# Mutating a nanobody against an EthD domain protein

The nanobody covers a mixed surface on an EthD domain-containing protein from Actinomycetes: a helical stretch, the loop that follows it, and parts of the neighboring strands. Much of this surface is hydrophobic, with an arginine set among aromatic and aliphatic side chains.

Target sequence: MIRVTFLYPKTAESTFDMDYYTSTHMPMLAATLGNDCHGWGADKITSGPYEAIGWTLVSNAEAWAAATATGKIRADVANYTNVFPAVAIGDVVSSTSGPAERV

Starting nanobody: EVQLVESGGGLVQAGGSLRLFCAASGFDFGFYLMAWLRQAPGKRREWVADIMSGFEPNYADSVKDRFTISRDNAKNTVSLQMNSLKPEDTAIYFCARLPRIVKGQPPGSVDGVDYWGQGTQVTVSS

Backbone model:
């Protein structure tokens, strides 16, 4: 399982529509991945050099490549931000989160 | 200082291949859309291909399936692999940087470029 992380930089002119990102963009990204999406999240960054950070858990690199090849994810970026994200892709080594931790 | 330096151009026969390189310096490369544009003699500069970090590239219809753009964020380079070259591919090829997305404009628009290099000549003989 891999995590794809999007780092949206904070600049003097940066804008980021978190409502659109969480209500439209990330759900569309998840739908494009289908069964290969194992979760996603978004953080409004309050300390540090970013406007926002988004992430998705994906079955593997091939599934991510197939999703980006559709062009749908890239085409939607202009609807919520005016900055290009840096993208970090990593193998998930450890995680402690689960349904029991939501109580 | 932002610098974009193109290389790899030259003379090649139709059906041949060339690989262009762009060396970038003076900025945080991973946060920018990088593009190749070209200008044929007596014509306007046209968009060829562009690439965001972590996403699939876009191509002009005229070069789709023949050209491949790639980037190496560790080396701050952009490449353009050009296969099955045609005489109409003859042009000066420019590496370009776009700092932001403009709503309603396609990526790789000349109007969105904030820096571009001096170009490298590609000549395809018949």
């Amino acid at each position: 399982m891999i995590r794809v992380t999007f780092l949206y930089p904070k600049t003097a002119e940066s804008t980021f529509d978190m409502d659109y990102y969480t209500s439209t963009h990330m759900p569309m990204l998840a739908a494009t991945l289908g069964n290969d999406c194992h979760g996603w999240g978004a953080d409004k960054i309050t300390s540090g050099p970013y406007e926002a950070i988004g992430w998705t858990l994906v079955s593997n690199a091939e599934a991510w490549a197939a999703a980006t090849a559709t062009g749908k994810i890239r085409a939607d970026v202009a609807n919520y931000t005016n900055v290009f994200p840096a993208v970090a892709i990593g193998d998930v080594v450890s995680s402690t989160s689960g349904p029991a931790e939501r109580v | 200082e932002v610098q974009l330096v193109e290389s790899g151009g030259g003379l090649v026969q139709a059906g041949g291949s060339l690989r262009l390189f762009c060396a970038a310096s003076g900025f945080d490369f991973g946060f920018y859309l990088m593009a190749w544009l070209r200008q044929a003699p007596g014509k306007r500069r046209e968009w060829v291909a562009d690439i965001m970090s972590g996403f699939e590239p876009n191509y002009a219809d005229s070069v789709k399936d023949r050209f491949t753009i790639s980037r190496d964020n560790a080396k701050n380079t952009v490449s353009l692999q050009m296969n099955s070259l045609k005489p109409e591919d003859t042009a000066i090829y420019f590496c370009a940087r776009l700092p932001r997305i403009v709503k309603g404009q396609p990526p790789g628009s000349v109007d969105g470029v904030d820096y571009w290099g001096q170009g490298t000549q590609v000549t395809v003989s018949s």

All structures and outcomes here come from model predictions, and none from experiment. Numbering is sequential along each chain and follows no antibody scheme.

In the starting binder's CDR1, Phe31 lies against target Pro9, Tyr50 and Ala86, and Leu33 against target Phe84. In CDR2, Asp50 forms a salt bridge with target Arg74, which binder Met52 and Phe55 also touch. In CDR3, Ile101 sits where the target's helix runs into the loop. Each mutant is compared with the baseline, the best design so far.

## E56W and R100Y

This pair is predicted to be neutral, so the baseline stands. Binder Trp56 keeps the glutamate's contacts with target Thr68 and Ala69 and adds a backbone hydrogen bond to Arg74. Binder Tyr100 trades a salt bridge with target Glu13 for a hydrogen bond to Thr11 and packing against Glu13, Asn82 and Val83. Added contacts need not improve a design.

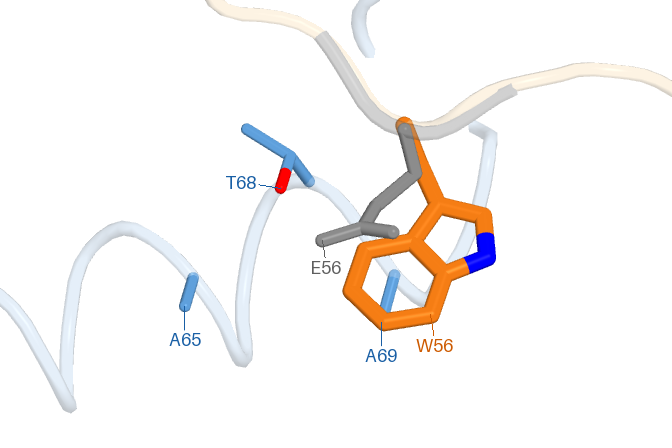
E56W, with the old side chain in gray, the new one in orange, and target Ala65, Thr68 and Ala69 in blue. In every panel, a dashed line is a polar contact in that particular model; the text follows the consensus of the predictions, so the two can differ.

## G30E and E56A

Together these mutations are predicted to be beneficial, and both enter the baseline. Binder Glu30 rests on target Ala86, which glycine only grazes. Binder Ala56 keeps target Thr68 but lets go of Ala69. Either the added packing or the removal of a charge beside the helix could be responsible.

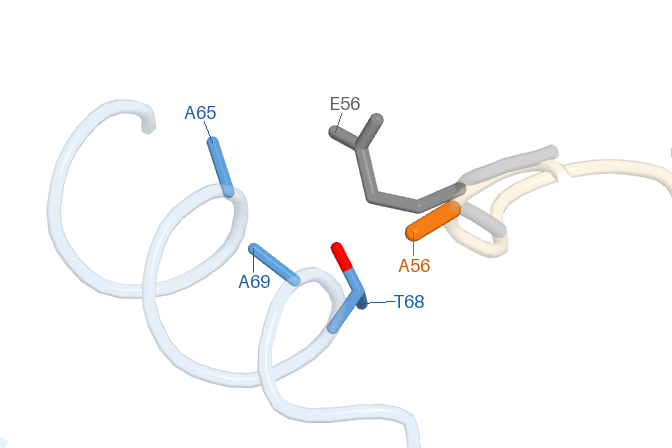
E56A beside target Ala65, Thr68 and Ala69.

## F31D and D50Q

The mutant is predicted to be severely deleterious and is dropped. It yields no reliable bound structure. It removes both the aromatic ring that covers target Pro9, Tyr50 and Ala86 and the charge that pairs with target Arg74, and either loss might be costly.

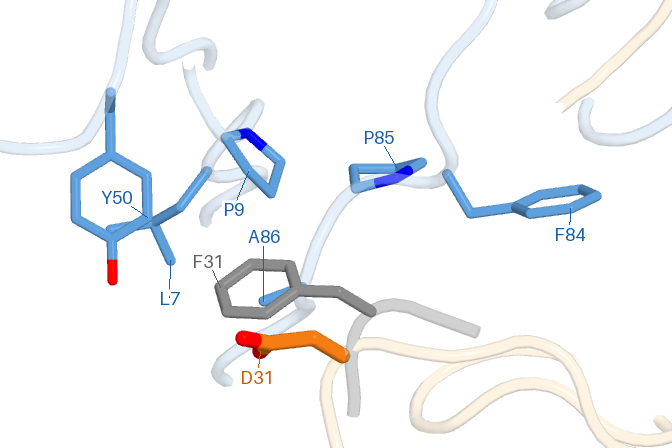
F31D with target residues including Pro9, Tyr50 and Ala86.

## I101H

Histidine is predicted to be tolerated, leaving the baseline unchanged. Like isoleucine, it contacts target Val77, Ala78, Asn82 and Phe84 and keeps a backbone hydrogen bond with Asn82. Its new hydrogen bonds to the backbone of target Thr81 and Val83 may only repay the cost of burying a polar ring.

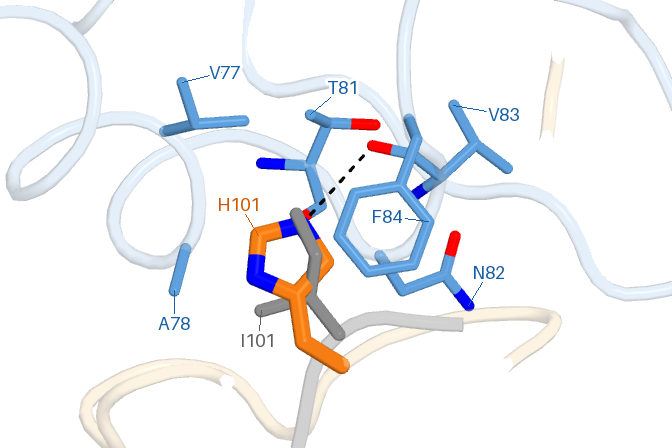
I101H among target Val77, Ala78 and Thr81 through Phe84.

## D50W and M52W

Two tryptophans are predicted to be highly damaging, and neither is kept. Binder Trp50 lies against target Arg74 but cannot replace the salt bridge. Binder Trp52 extends methionine's contacts with target Arg74 and Phe84 to Val77 and Pro85, hydrogen bonding to the latter's backbone. Lost charge pairing or crowding probably outweighs these additions.

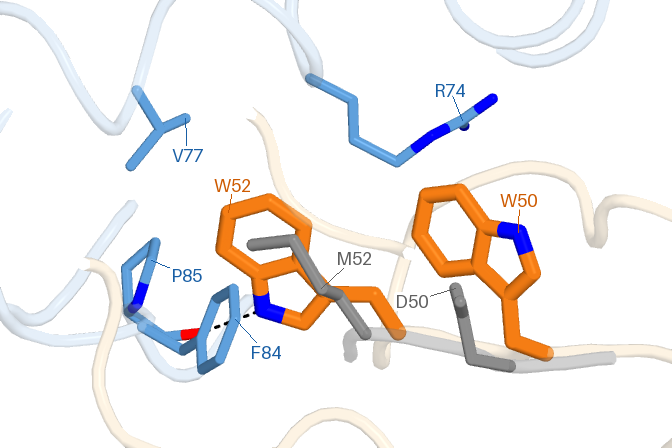
M52W and D50W near target Arg74, Val77, Phe84 and Pro85.

## F55M and P99W

This combination is predicted to be deleterious and is set aside. Binder Met55 touches target Trp64 and Thr68 in place of the phenyl ring's partners, Phe6, Ile73 and Arg74. Binder Trp99, like proline, only skims the target. Although binder Ala56 and Ile101 gain contacts, Glu30, Phe31 and Met52 lose some, suggesting a less favorable overall fit.

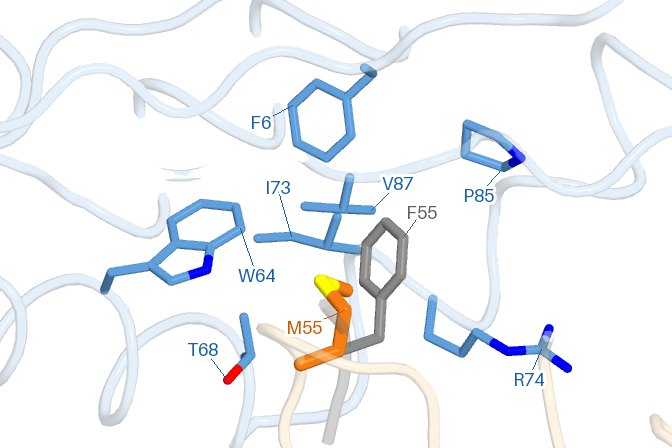
F55M with target residues including Phe6, Trp64, Thr68, Ile73 and Arg74.

## R100K

The exchange is predicted to be neutral, and arginine stays. Binder Lys100 forms a salt bridge with target Glu13, which arginine hardly reaches in the current baseline. That charge pair appears to contribute little.

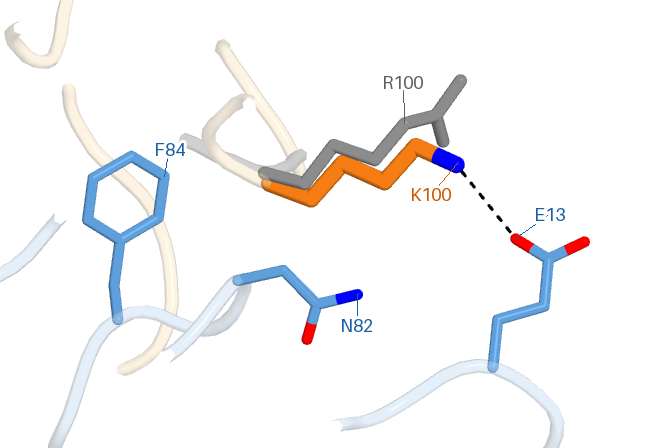
R100K near target Glu13, Asn82 and Phe84.

## M52F and N58A

Predicted to be damaging, this pair is not carried forward. Binder Phe52 retains target Arg74 and Phe84 and adds Pro85, while binder position 58 only brushes Arg74 with either side chain. The contacts do not explain the decline.

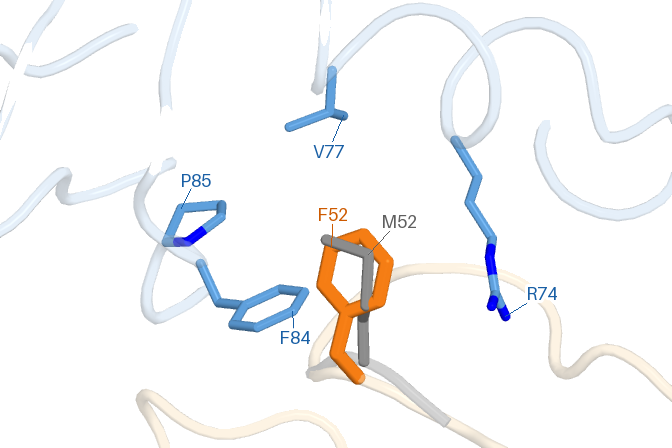
M52F against target Arg74, Val77, Phe84 and Pro85.

## G54I

Isoleucine is predicted to be deleterious, so glycine remains. Binder Ile54 turns a marginal contact with target Val87 into steady packing, but neighboring binder Phe55 loses target Arg74 and gains Trp64. A branched side chain may displace a loop that relies on glycine's small size or backbone freedom.

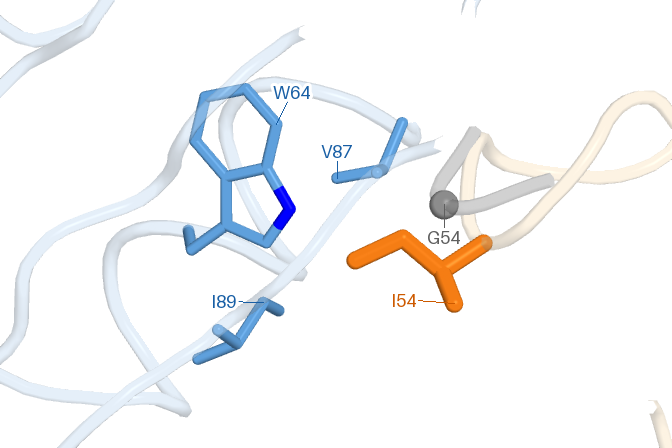
G54I beside target Trp64, Val87 and Ile89.

## M52D and P57A

These mutations are predicted to be severely damaging and are discarded. The binder can no longer be placed with confidence. A carboxylate plausibly suits the packing site between target Arg74 and Phe84 far less than methionine does. Binder Pro57 makes little contact, but its loss could also loosen CDR2.

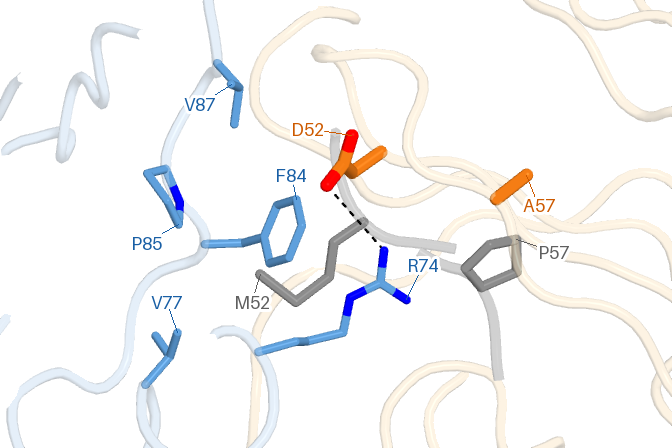
M52D and P57A with target residues including Arg74, Phe84 and Pro85.

## I101P

Proline is predicted to be strongly advantageous and joins the baseline. Binder Pro101 keeps target Val77, Ala78, Asn82 and Phe84 and adds Val83, while the backbone hydrogen bond with Asn82 disappears. Elsewhere, binder Leu33 reaches target Arg74, and binder Phe55 gains target Trp64 and Thr68. The ring may hold CDR3 in a shape that seats the whole binder better.

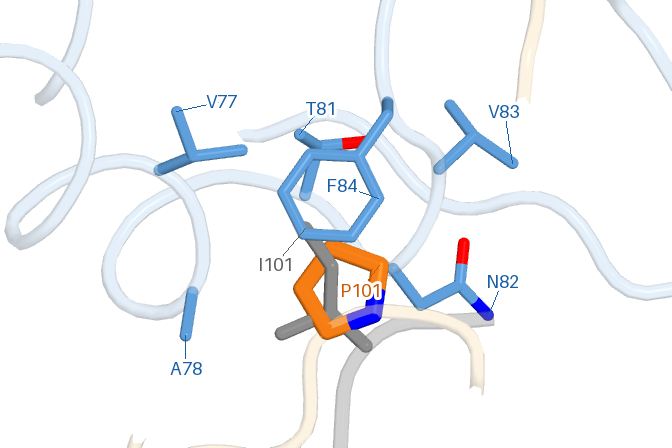
I101P among target Val77, Ala78 and Thr81 through Phe84.

## P101A

Alanine is predicted to be strongly deleterious, and proline stays. Binder Ala101 restores the backbone hydrogen bond with target Asn82 but loses Val77 and Val83. Binder Phe31, Leu33 and Ala56 also lose contacts. Shape and rigidity seem to matter more here than that hydrogen bond.

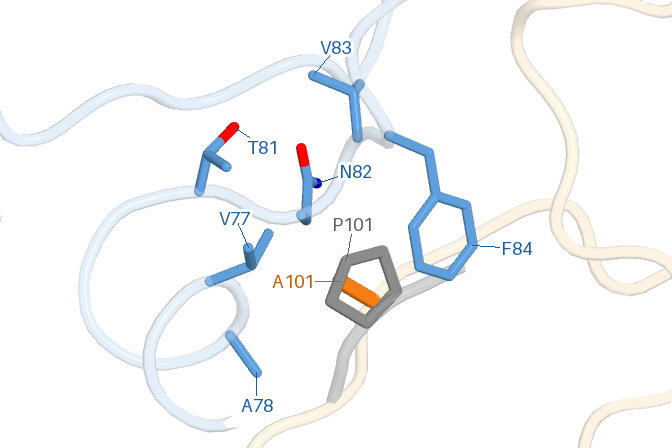
P101A facing target Val77, Ala78 and Thr81 through Phe84.

## K103W

This mutation is predicted to be tolerated, with no change of baseline. Lysine and tryptophan both make only glancing contact with target Ala78 and Asn79, as expected of a position at the rim of the interface.

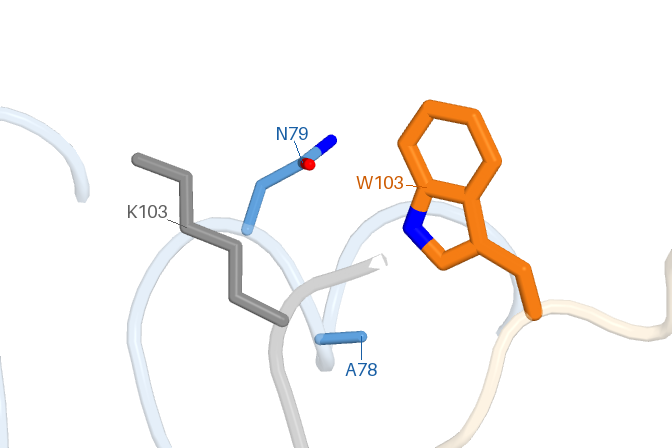
K103W near target Ala78 and Asn79, with the old binder laid onto the new pose.

## L33I and L98I

The double mutant is predicted to be advantageous and becomes the baseline. Binder Ile33 keeps leucine's partners, target Arg74 and Phe84. Binder position 98, previously without a steady contact, now grazes Phe84, and binder Lys103 settles against target Ala78. Moving the side-chain branch points may refine the packing, though neither mutation can be credited alone.

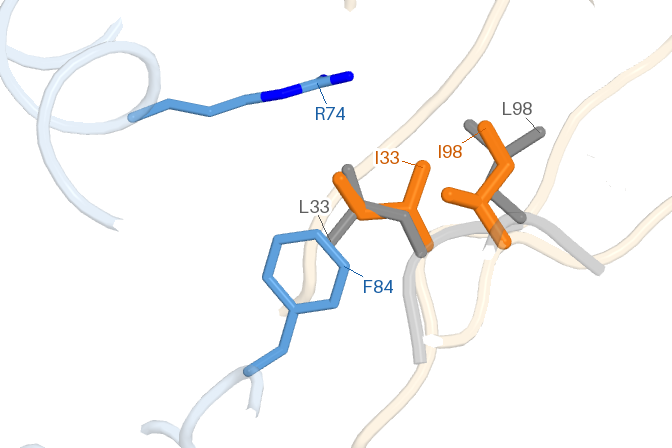
L33I and L98I with target Arg74 and Phe84.

## K103L

Leucine is predicted to be neutral and is not adopted. It lies against target Ala78 and Asn79 just as lysine now does, which suggests that this contact needs no positive charge.

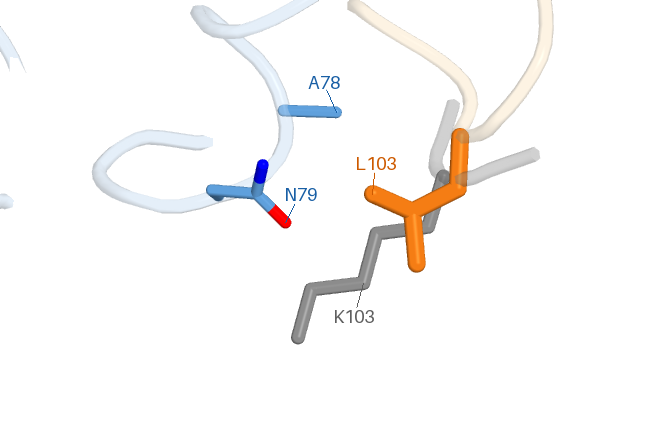
K103L beside target Ala78 and Asn79.

## M52F

On its own, M52F is predicted to be deleterious, so methionine is retained. Both side chains touch target Arg74, Phe84 and Pro85, leaving no lost contact to blame. Flexible methionine may fit this space better than a rigid ring, consistent with the earlier mutants carrying phenylalanine or tryptophan here.

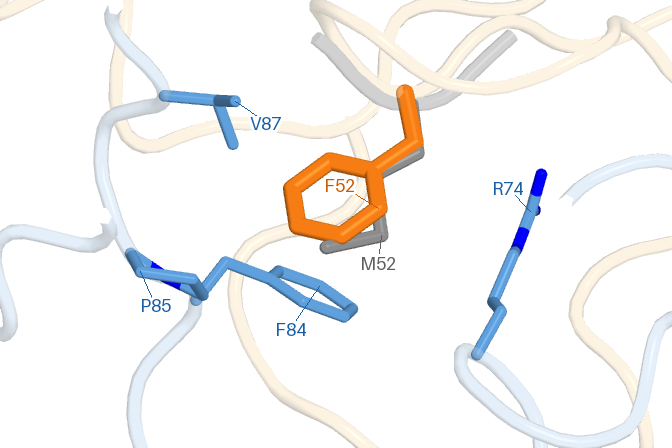
M52F against target Arg74, Phe84, Pro85 and Val87.

## F31Y and P101E

The pair is predicted to be highly damaging, and the baseline holds. Binder Tyr31 has no steady contact, whereas phenylalanine covers target Pro9, Pro85 and Ala86. Binder Glu101 gives up proline's packing and only brushes target Asn82 and Val83. Binder Arg100 now engages target Phe84 and Pro85, while binder Glu30, Ile33 and Met52 lose contacts. Added polarity at these largely hydrophobic sites may shift the whole pose.

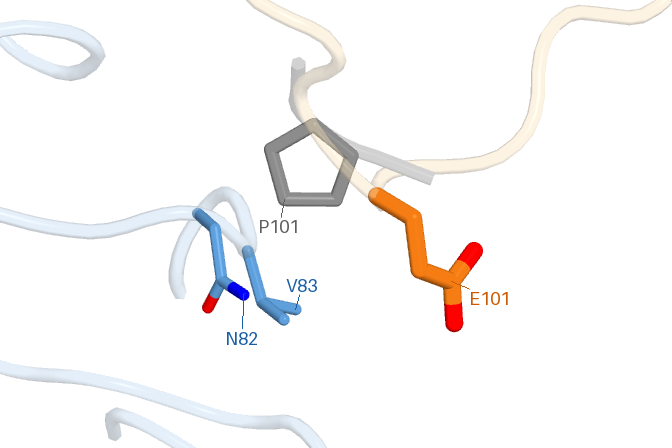
P101E near target Asn82 and Val83, with the old binder laid onto the new pose.

## F55H

Histidine is predicted to be tolerated, though phenylalanine stays in the baseline. Binder His55 keeps target Thr68 and Arg74 but loses Phe6, Trp64 and Ile73. A flat ring against Arg74 may supply most of what this position contributes.

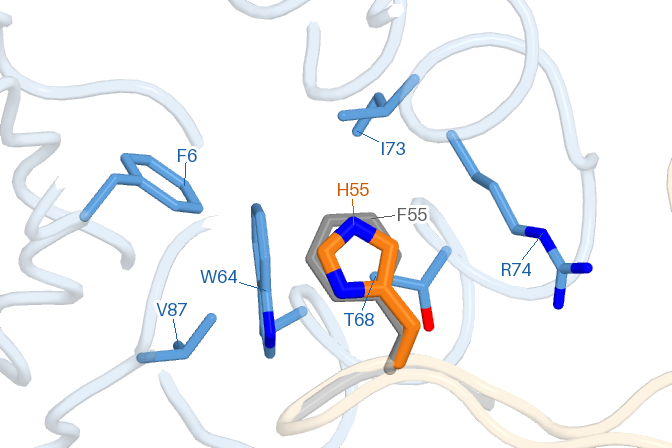
F55H with target residues including Phe6, Trp64, Thr68, Ile73 and Arg74.

## I33L and P101I

Restoring these two starting residues is predicted to be strongly deleterious, and the mutant is rejected. Binder Leu33 loses target Arg74, and binder Ile101 trades target Val83 for the backbone hydrogen bond with Asn82. Binder Phe55 and Ala56 lose contacts with the helix. Gains by binder Ile98 on target Phe84 and binder Arg100 on target Glu13 do not compensate, in line with the earlier preference for proline.

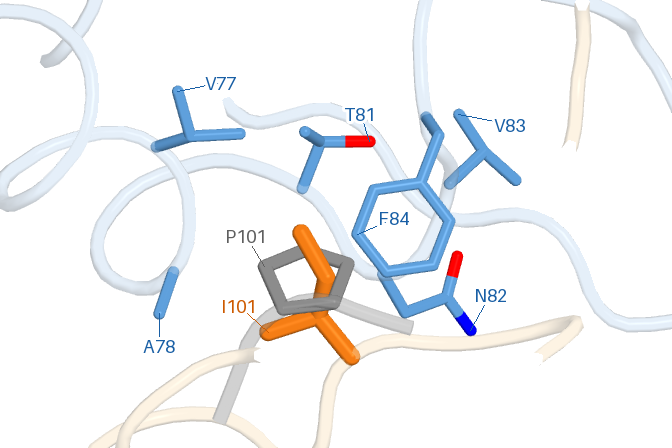
P101I among target Val77, Ala78 and Thr81 through Phe84.

## The final design

The best design carries G30E, L33I, E56A, L98I and I101P. It is predicted to be far better than the start, and its interface is modelled with confidence.

Final sequence: EVQLVESGGGLVQAGGSLRLFCAASGFDFEFYIMAWLRQAPGKRREWVADIMSGFAPNYADSVKDRFTISRDNAKNTVSLQMNSLKPEDTAIYFCARIPRPVKGQPPGSVDGVDYWGQGTQVTVSS

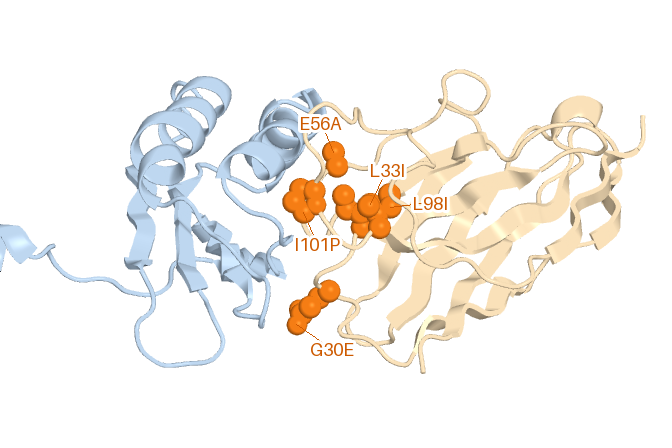
The final complex, with the target in pale blue, the binder in pale orange, and side chains that differ from the start as orange spheres.

## What this target wants from a binder

The predictions favor close, mostly hydrophobic packing around target Arg74 and Phe84. The clearest preference is proline at binder position 101, against target Val77, Ala78 and Asn82 through Phe84, even at the price of a backbone hydrogen bond. Single mutations also favor flexible methionine at binder position 52 and glycine at 54, while position 55 accepts either a phenylalanine or a histidine ring.

Paired mutations give less direct support for binder Phe31 on the patch around target Pro9 and Ala86, binder Asp50 opposite target Arg74, and the binder combinations Glu30 with Ala56 and Ile33 with Ile98. Binder positions 100 and 103 tolerate the changes tried without benefiting from them.

The predictions disfavor aromatic bulk at binder position 52, a branched side chain at 54, and replacing Pro101. Designs that put a carboxylate at 31, 52 or 101, or give up the charge at 50, also fare far worse, although each of those changes comes with a second mutation.